Designing a minibinder for a cyanobacterial response regulator

The target is a DNA-binding response regulator from Cyanophyceae, possibly just one domain of it.

Target sequence: MKSNKTQQEFYCRDLRSNQYPFHLSHREQEVLKLLVEGHSNSEMATLLHLSVSTIKTYIRSLMNKFAVEHRIQIAVFAVRHQMVE

The starting binder, a helical protein of 71 residues: EEFTLEEFEELLESPEFGDRFPDERRPALEAFKEFYRENPRLGRALLRNLKNADDDGEEAIFALFEALAPQ

Predicted complex (target, then binder):
Amino acid sequence: MKSNKTQQEFYCRDLRSNQYPFHLSHREQEVLKLLVEGHSNSEMATLLHLSVSTIKTYIRSLMNKFAVEHRIQIAVFAVRHQMVE
Amino acid sequence: EEFTLEEFEELLESPEFGDRFPDERRPALEAFKEFYRENPRLGRALLRNLKNADDDGEEAIFALFEALAPQ
């Protein structure tokens, strides 16, 4: 029974507080990558074959999961946590 | 049309913007410039995100600085 051991021993960073396990859907990951690259909502909609309204919904979901209030902070968060190249 | 680092610096030094946050802007701007030097592709992408903030460019700039400045 090693459940707590996984959380402590496999923690990749030396930050033992405030770590959130993030579970992003495949679409959220695609939107995240394009957002970090600086694409507009219209460009993302075209590239992913989605409506702009749907892109905005994914961006709002990312803001909620990352606990940030602006799309630029999604990009900074993702880079700092090495969630994108 | 890309929003360059030089254009971003000129915007922050403009009378309209610079009068609002002159002292708070400097440490965050230097942190962003250092990040940009280490990660030019990602730095340009962050500037594109500022330009593509569809509602309020000033709010986007403040959000960037808040995220880059250690608090």

The site is mostly helical. The target's Ile72, Ala75, Val76 and Val79 form a hydrophobic strip, bordered by its His70, Arg71, Gln73 and Arg80, with its Glu37 and Gly38 nearby. The binder meets it mainly through helices 3 and 4. All structures and effects on binding here are computed, not measured.

Each mutant is made from the best design so far, called the reference, and compared with it. Residues belong to the binder unless marked as the target's.

What happens with tyrosine in place of Leu46, threonine in place of Ala53 and isoleucine in place of Leu64? Both leucines rest on target Ile72, Leu46 also meets target Ala75, and Ala53 grazes target His70.

Prediction: The combination is harmful. Tyr46 extends to target Val76 and Val79, Ile64 keeps its contact, and Thr53 has none. However, Phe35 leaves target Val79, and hydrogen bonds to target Gln73 and Glu85 disappear, perhaps because the ring crowds the interface.

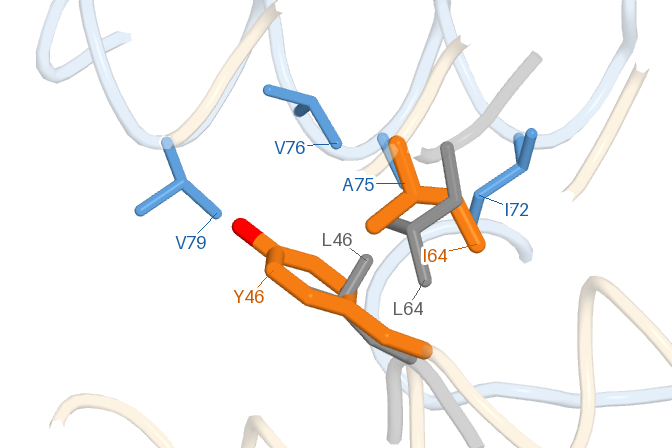
Tyrosine at 46 and isoleucine at 64 near target Ile72, Ala75, Val76 and Val79, with old side chains gray, new ones orange and target residues blue. Only one of the repeated predictions is pictured each time, with dashes for its possible hydrogen bonds; the text counts only contacts that most of the models share.

What about serine in place of Arg48, tryptophan in place of Asn49 and histidine in place of Ala60? Arg48 hydrogen-bonds to the backbone of target Glu37, Asn49 bonds to target Leu35 and Arg71, and Ala60 brushes target His70 and Ile72.

Prediction: This mutant is very harmful, yielding no reliable bound arrangement. Two bulkier side chains may be too much to accommodate.

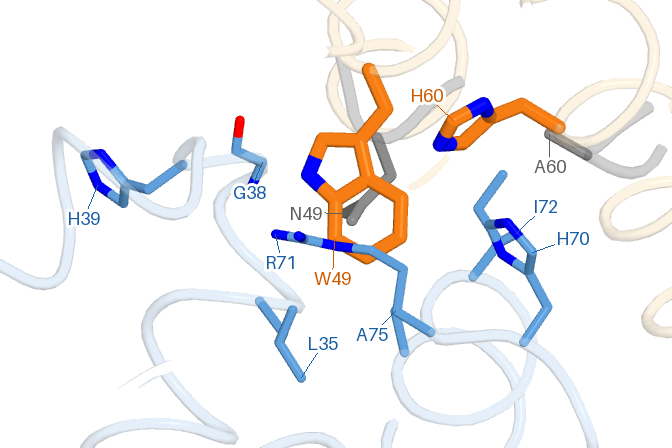
Tryptophan at 49 and histidine at 60, with target Leu35, His70, Arg71 and Ile72.

Does lysine in place of Ala53, the loop residue grazing target His70, matter?

Prediction: It is harmless but brings no gain, so the reference stands. Lys53 finds no lasting partner. New hydrogen bonds to the target backbone at His39 and Asn41 may offset one lost to target Arg71.

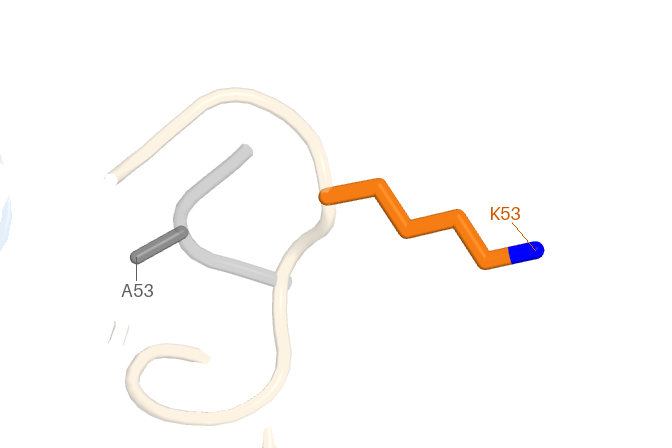
Lysine in place of Ala53, with the old binder overlaid on the new pose.

How does alanine do in place of Leu50, which leans on target Ile72 from helix 3?

Prediction: The change is harmful. Alanine hardly reaches target Ile72, suggesting that covering this hydrophobic residue takes a longer side chain.

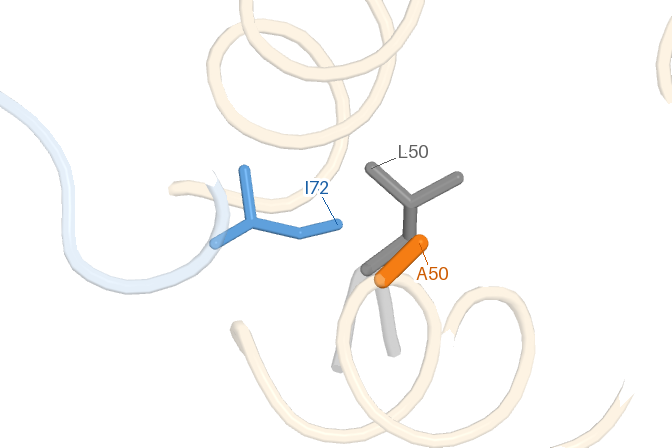
Alanine in place of Leu50, beside target Ile72.

What follows from histidine in place of Arg48, which bonds to target Glu37 and lies against target Gly38?

Prediction: Histidine is harmful here. It bonds to the backbone of target Gly38 instead, and Arg41 loses its bond to target Glu85. Arginine's reach and flexibility probably suit this edge better.

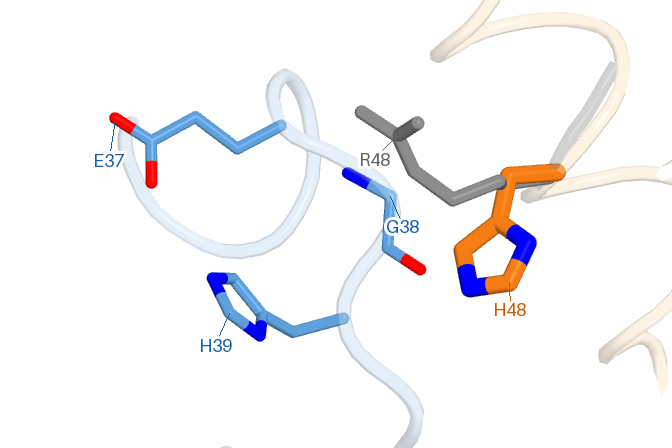
Histidine in place of Arg48, with target Glu37, Gly38 and His39.

And isoleucine in place of Ala67, which touches target Val76 from helix 4 and bonds through its backbone to target Arg80?

Prediction: This is harmless, though not adopted. Isoleucine keeps both contacts and adds target Gln73, so there seems to be spare room.

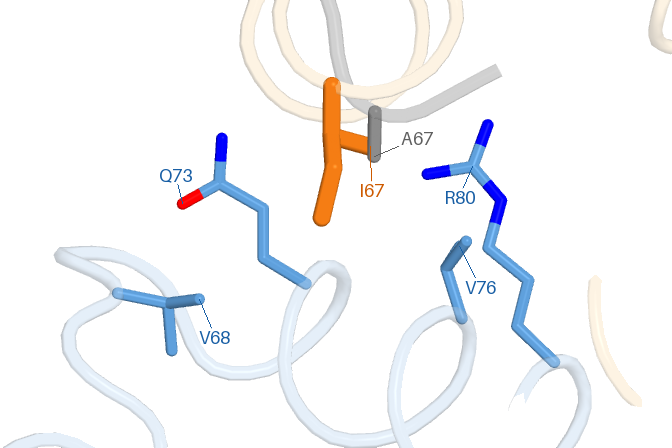
Isoleucine in place of Ala67, with target Gln73, Val76 and Arg80.

What comes of alanine in place of Leu42 and isoleucine in place of Asn49? Leu42 contacts target Val79, while Asn49 bonds to target Leu35 and Arg71 and touches target Ile72.

Prediction: The pair is helpful and becomes the reference. Ala42 still meets target Val79, and Ile49 sits against target Gly38 and Ile72. Hydrophobic packing may outweigh the loss of several hydrogen bonds, although neither change is tested alone.

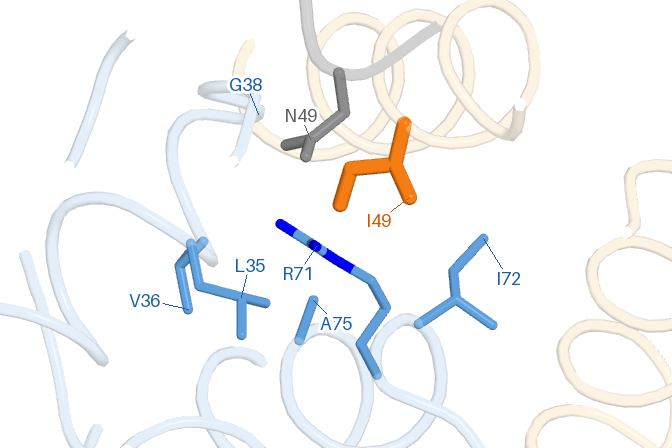
Isoleucine in place of Asn49, with target Leu35, Gly38, Arg71 and Ile72.

What is the effect of arginine in place of Glu10, a helix 1 residue with no stable target contact?

Prediction: Reversing this charge is harmless, and the reference stays. Arg10 makes no contact either, which likely explains it.

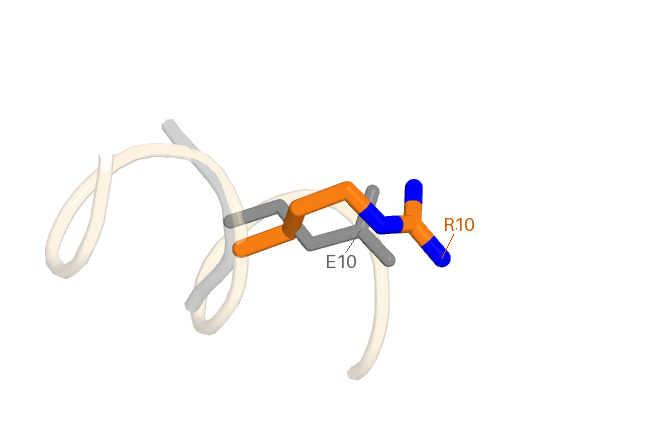
Arginine in place of Glu10.

How about threonine in place of Ile49, glutamine in place of Asn52 and asparagine in place of Ala63? Ile49 meets target Gly38 and Ile72, Asn52 skims that glycine, and Ala63 nestles against target His70 and Gln73.

Prediction: Together they are very harmful. Thr49 loses target Gly38, while the other two keep their partners. Reduced hydrophobic packing may contribute, but the contacts hardly explain so large a drop.

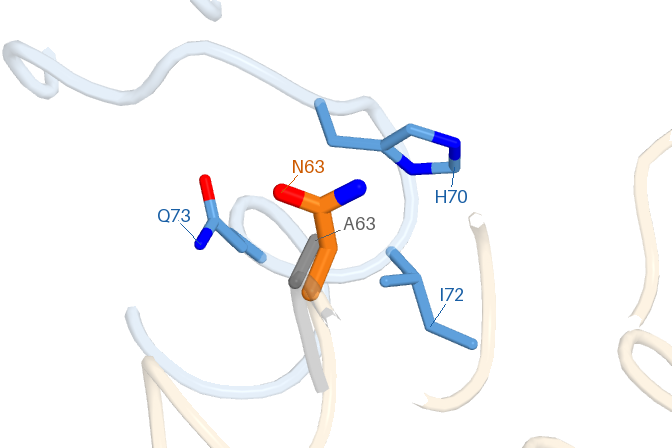
Asparagine in place of Ala63, with target His70, Ile72 and Gln73.

What if the binder has asparagine in place of Glu59, isoleucine in place of Ala63 and asparagine in place of Gln71? Glu59 brushes target His70, Ala63 contacts target His70 and Gln73, and Gln71 has no steady partner.

Prediction: The result is very harmful, despite new salt bridges to target Glu37 and Glu43. Neither asparagine engages the target, and Ile63 loses the backbone bond to target Gln73. Its branched side chain may push helix 4 outward.

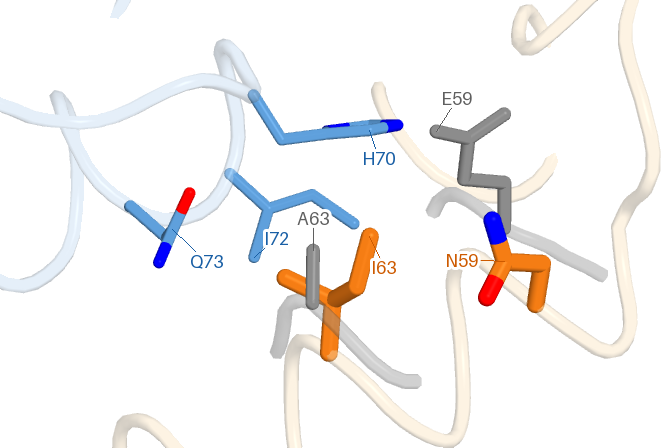
Isoleucine at 63 and asparagine at 59, with target His70, Ile72 and Gln73.

How does glycine fare in place of Ala45, which presses on target Glu37 from helix 3?

Prediction: Removing the methyl group is helpful, and this mutant becomes the reference. Gly45 only skims target Val36, Glu37 and Gly38. Glycine usually destabilizes helices, but here it may ease a tight approach to the target.

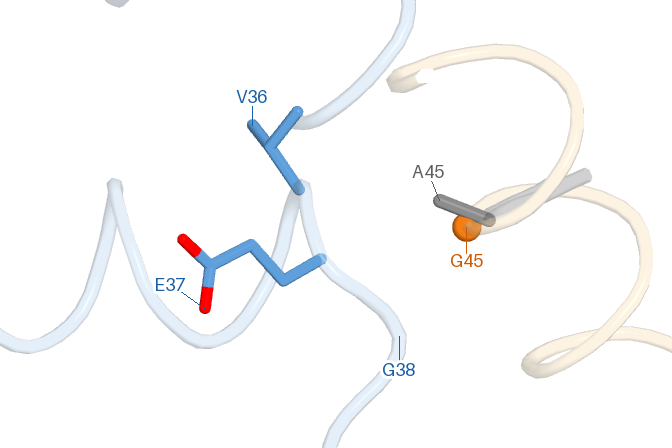
Glycine in place of Ala45, with target Val36, Glu37 and Gly38.

What of glycine in place of Arg25, alanine in place of Glu34 and aspartate in place of Ala53? None of the old residues holds a target contact.

Prediction: The set is harmless and leaves the reference unchanged. All three remain off the interface, and a new salt bridge from Asp54 to target Arg71 brings no evident gain.

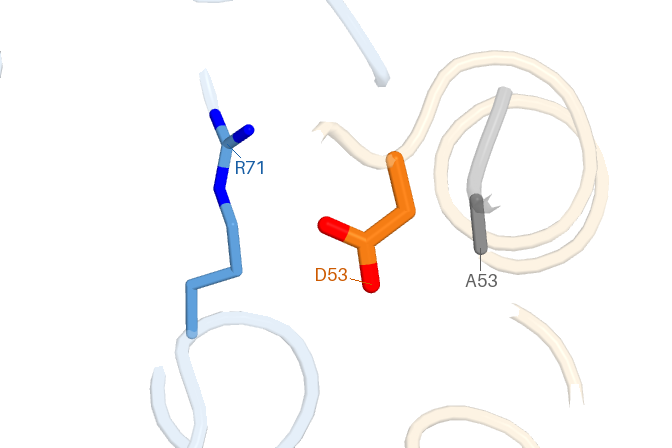
Aspartate in place of Ala53, with target Arg71.

What happens with isoleucine in place of Leu46, glutamate in place of Leu50 and phenylalanine in place of Leu68? Leu46 now touches target Ile72 and Val76, Leu50 touches target Ile72, and Leu68 just reaches target Val76 and Arg80.

Prediction: These changes are helpful, and all enter the reference. Ile46 and Glu50 both contact target Ile72, while Phe68 settles against target Val76 and Arg80. Ile49 also gains target Arg71, and Glu59 target His70. The ring plausibly fills space that leucine leaves open, but its share cannot be separated.

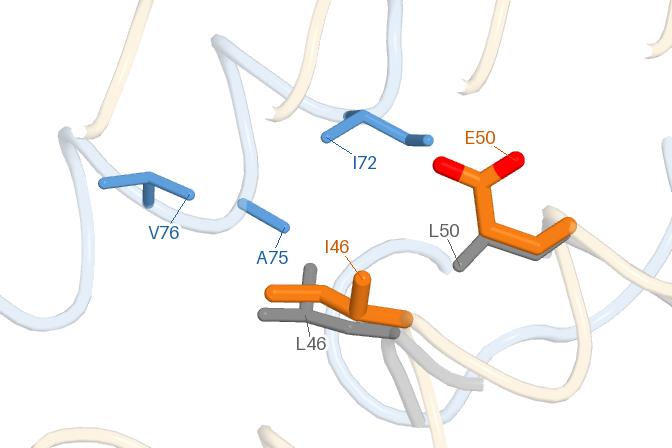
Isoleucine at 46 and glutamate at 50, with target Ile72, Ala75 and Val76.

What does threonine do in place of Ala60, which lightly touches target His70 and Ile72?

Prediction: This single change is very harmful, and no dependable complex emerges. Alanine probably occupies a gap too narrow for a branched side chain.

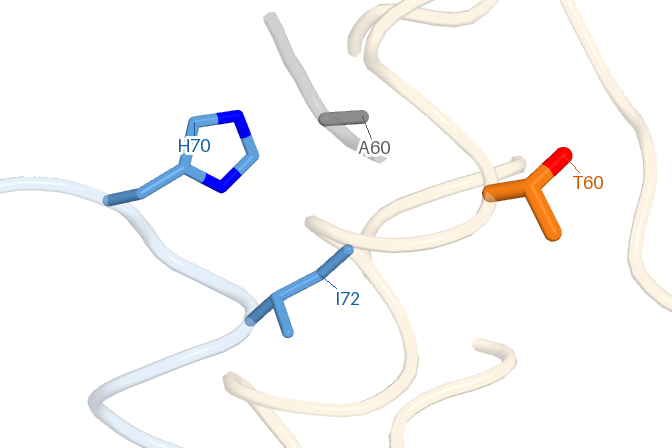
Threonine in place of Ala60, overlaid on the reference pose by target His70 and Ile72.

How about leucine in place of Arg48, methionine in place of Glu50 and arginine in place of Glu66? The first two rest on target Gly38 and Ile72 respectively, and Glu66 hydrogen-bonds to target Gln73.

Prediction: The mutant is harmful. Met50 keeps its contact, but Leu48 and Arg66 only graze the target. Looser packing at 48 and the missing bond at 66 are likely causes.

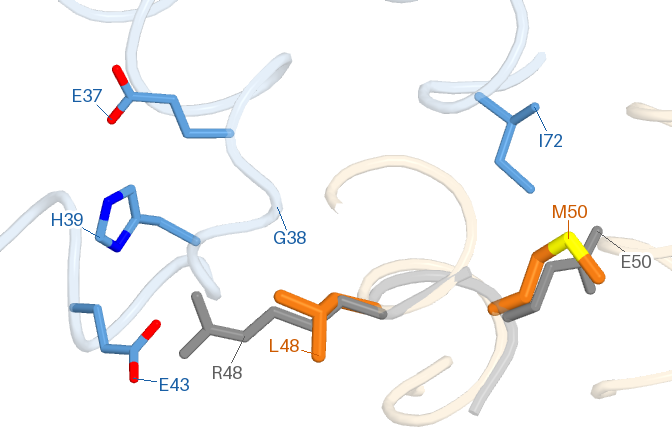
Leucine at 48 and methionine at 50, with target Glu37, Gly38 and Ile72.

What results from methionine in place of Phe3, threonine in place of Ala60 and valine in place of Ala69? Only Ala60 has even a light contact, with target His70 and Ile72.

Prediction: The trio is very harmful, leaving the binder's placement uncertain. Thr60 is the likely cause, since it does the same alone.

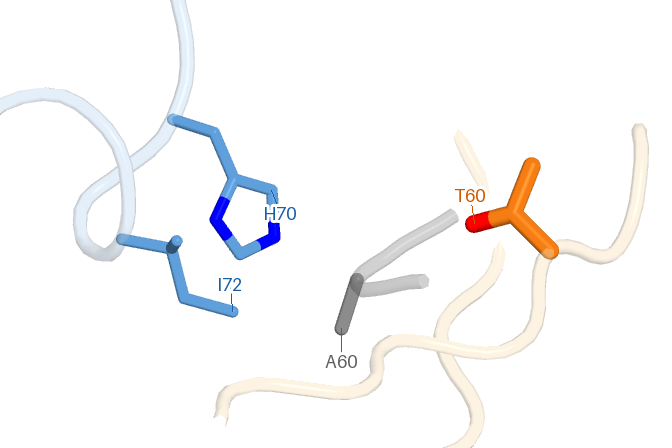
Threonine at 60 in this mutant, overlaid on the reference pose by target His70 and Ile72.

And glutamate in place of Lys33, lysine in place of Glu66 and leucine in place of Phe68? Lys33 has no steady contact, Glu66 bonds to target Gln73, and Phe68 lies on target Val76 and Arg80.

Prediction: Very harmful as a group, these changes give no trustworthy binding geometry. Helix 4 may lose two supports at once, and target Arg80 might repel Lys66.

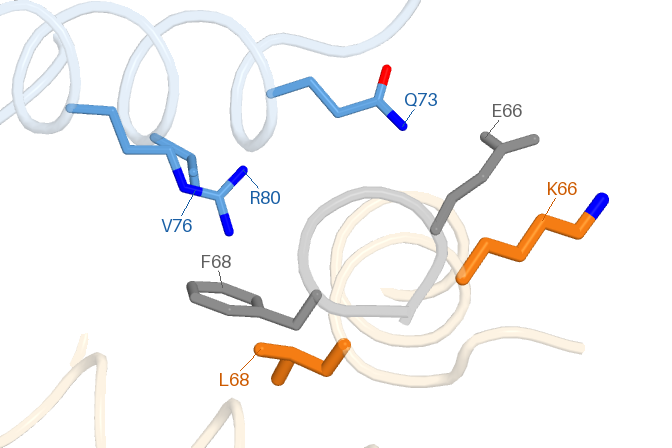
Lysine at 66 and leucine at 68, overlaid on the reference pose by target Gln73, Val76 and Arg80.

The best design carries Ala42, Gly45, Ile46, Ile49, Glu50 and Phe68. It is predicted to be far better than the start, with a confidently modelled interface.

Its sequence: EEFTLEEFEELLESPEFGDRFPDERRPALEAFKEFYRENPRAGRGILRIEKNADDDGEEAIFALFEAFAPQ

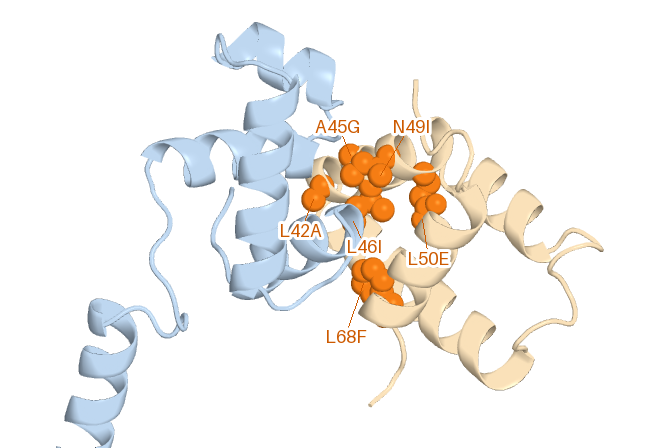
The whole complex, with the target pale blue, the binder pale orange and side chains that differ from the start as orange spheres.

What does this target want from a binder? The predictions favor covering target Ile72 from helix 3, with aliphatic side chains at 46 and 49 and something longer than alanine at 50, where even glutamate serves. Beside target Glu37 and Gly38, they favor glycine at 45 and arginine at 48. On helix 4 they favor alanine at 60 and 63, glutamate at 66 to bond with target Gln73, and phenylalanine at 68 against target Val76 and Arg80. Position 67 accepts alanine or isoleucine, while Phe35 and Asn39 cover target Val79. The preferences at 46, 49, 63, 66 and 68 come from combined changes and are less certain.

The predictions argue most clearly against enlarging Ala60, trimming position 50 to alanine or replacing Arg48. More tentatively, they disfavor large rings at 46 or 49, threonine at 49, extra bulk at 63 and positive charge at 66.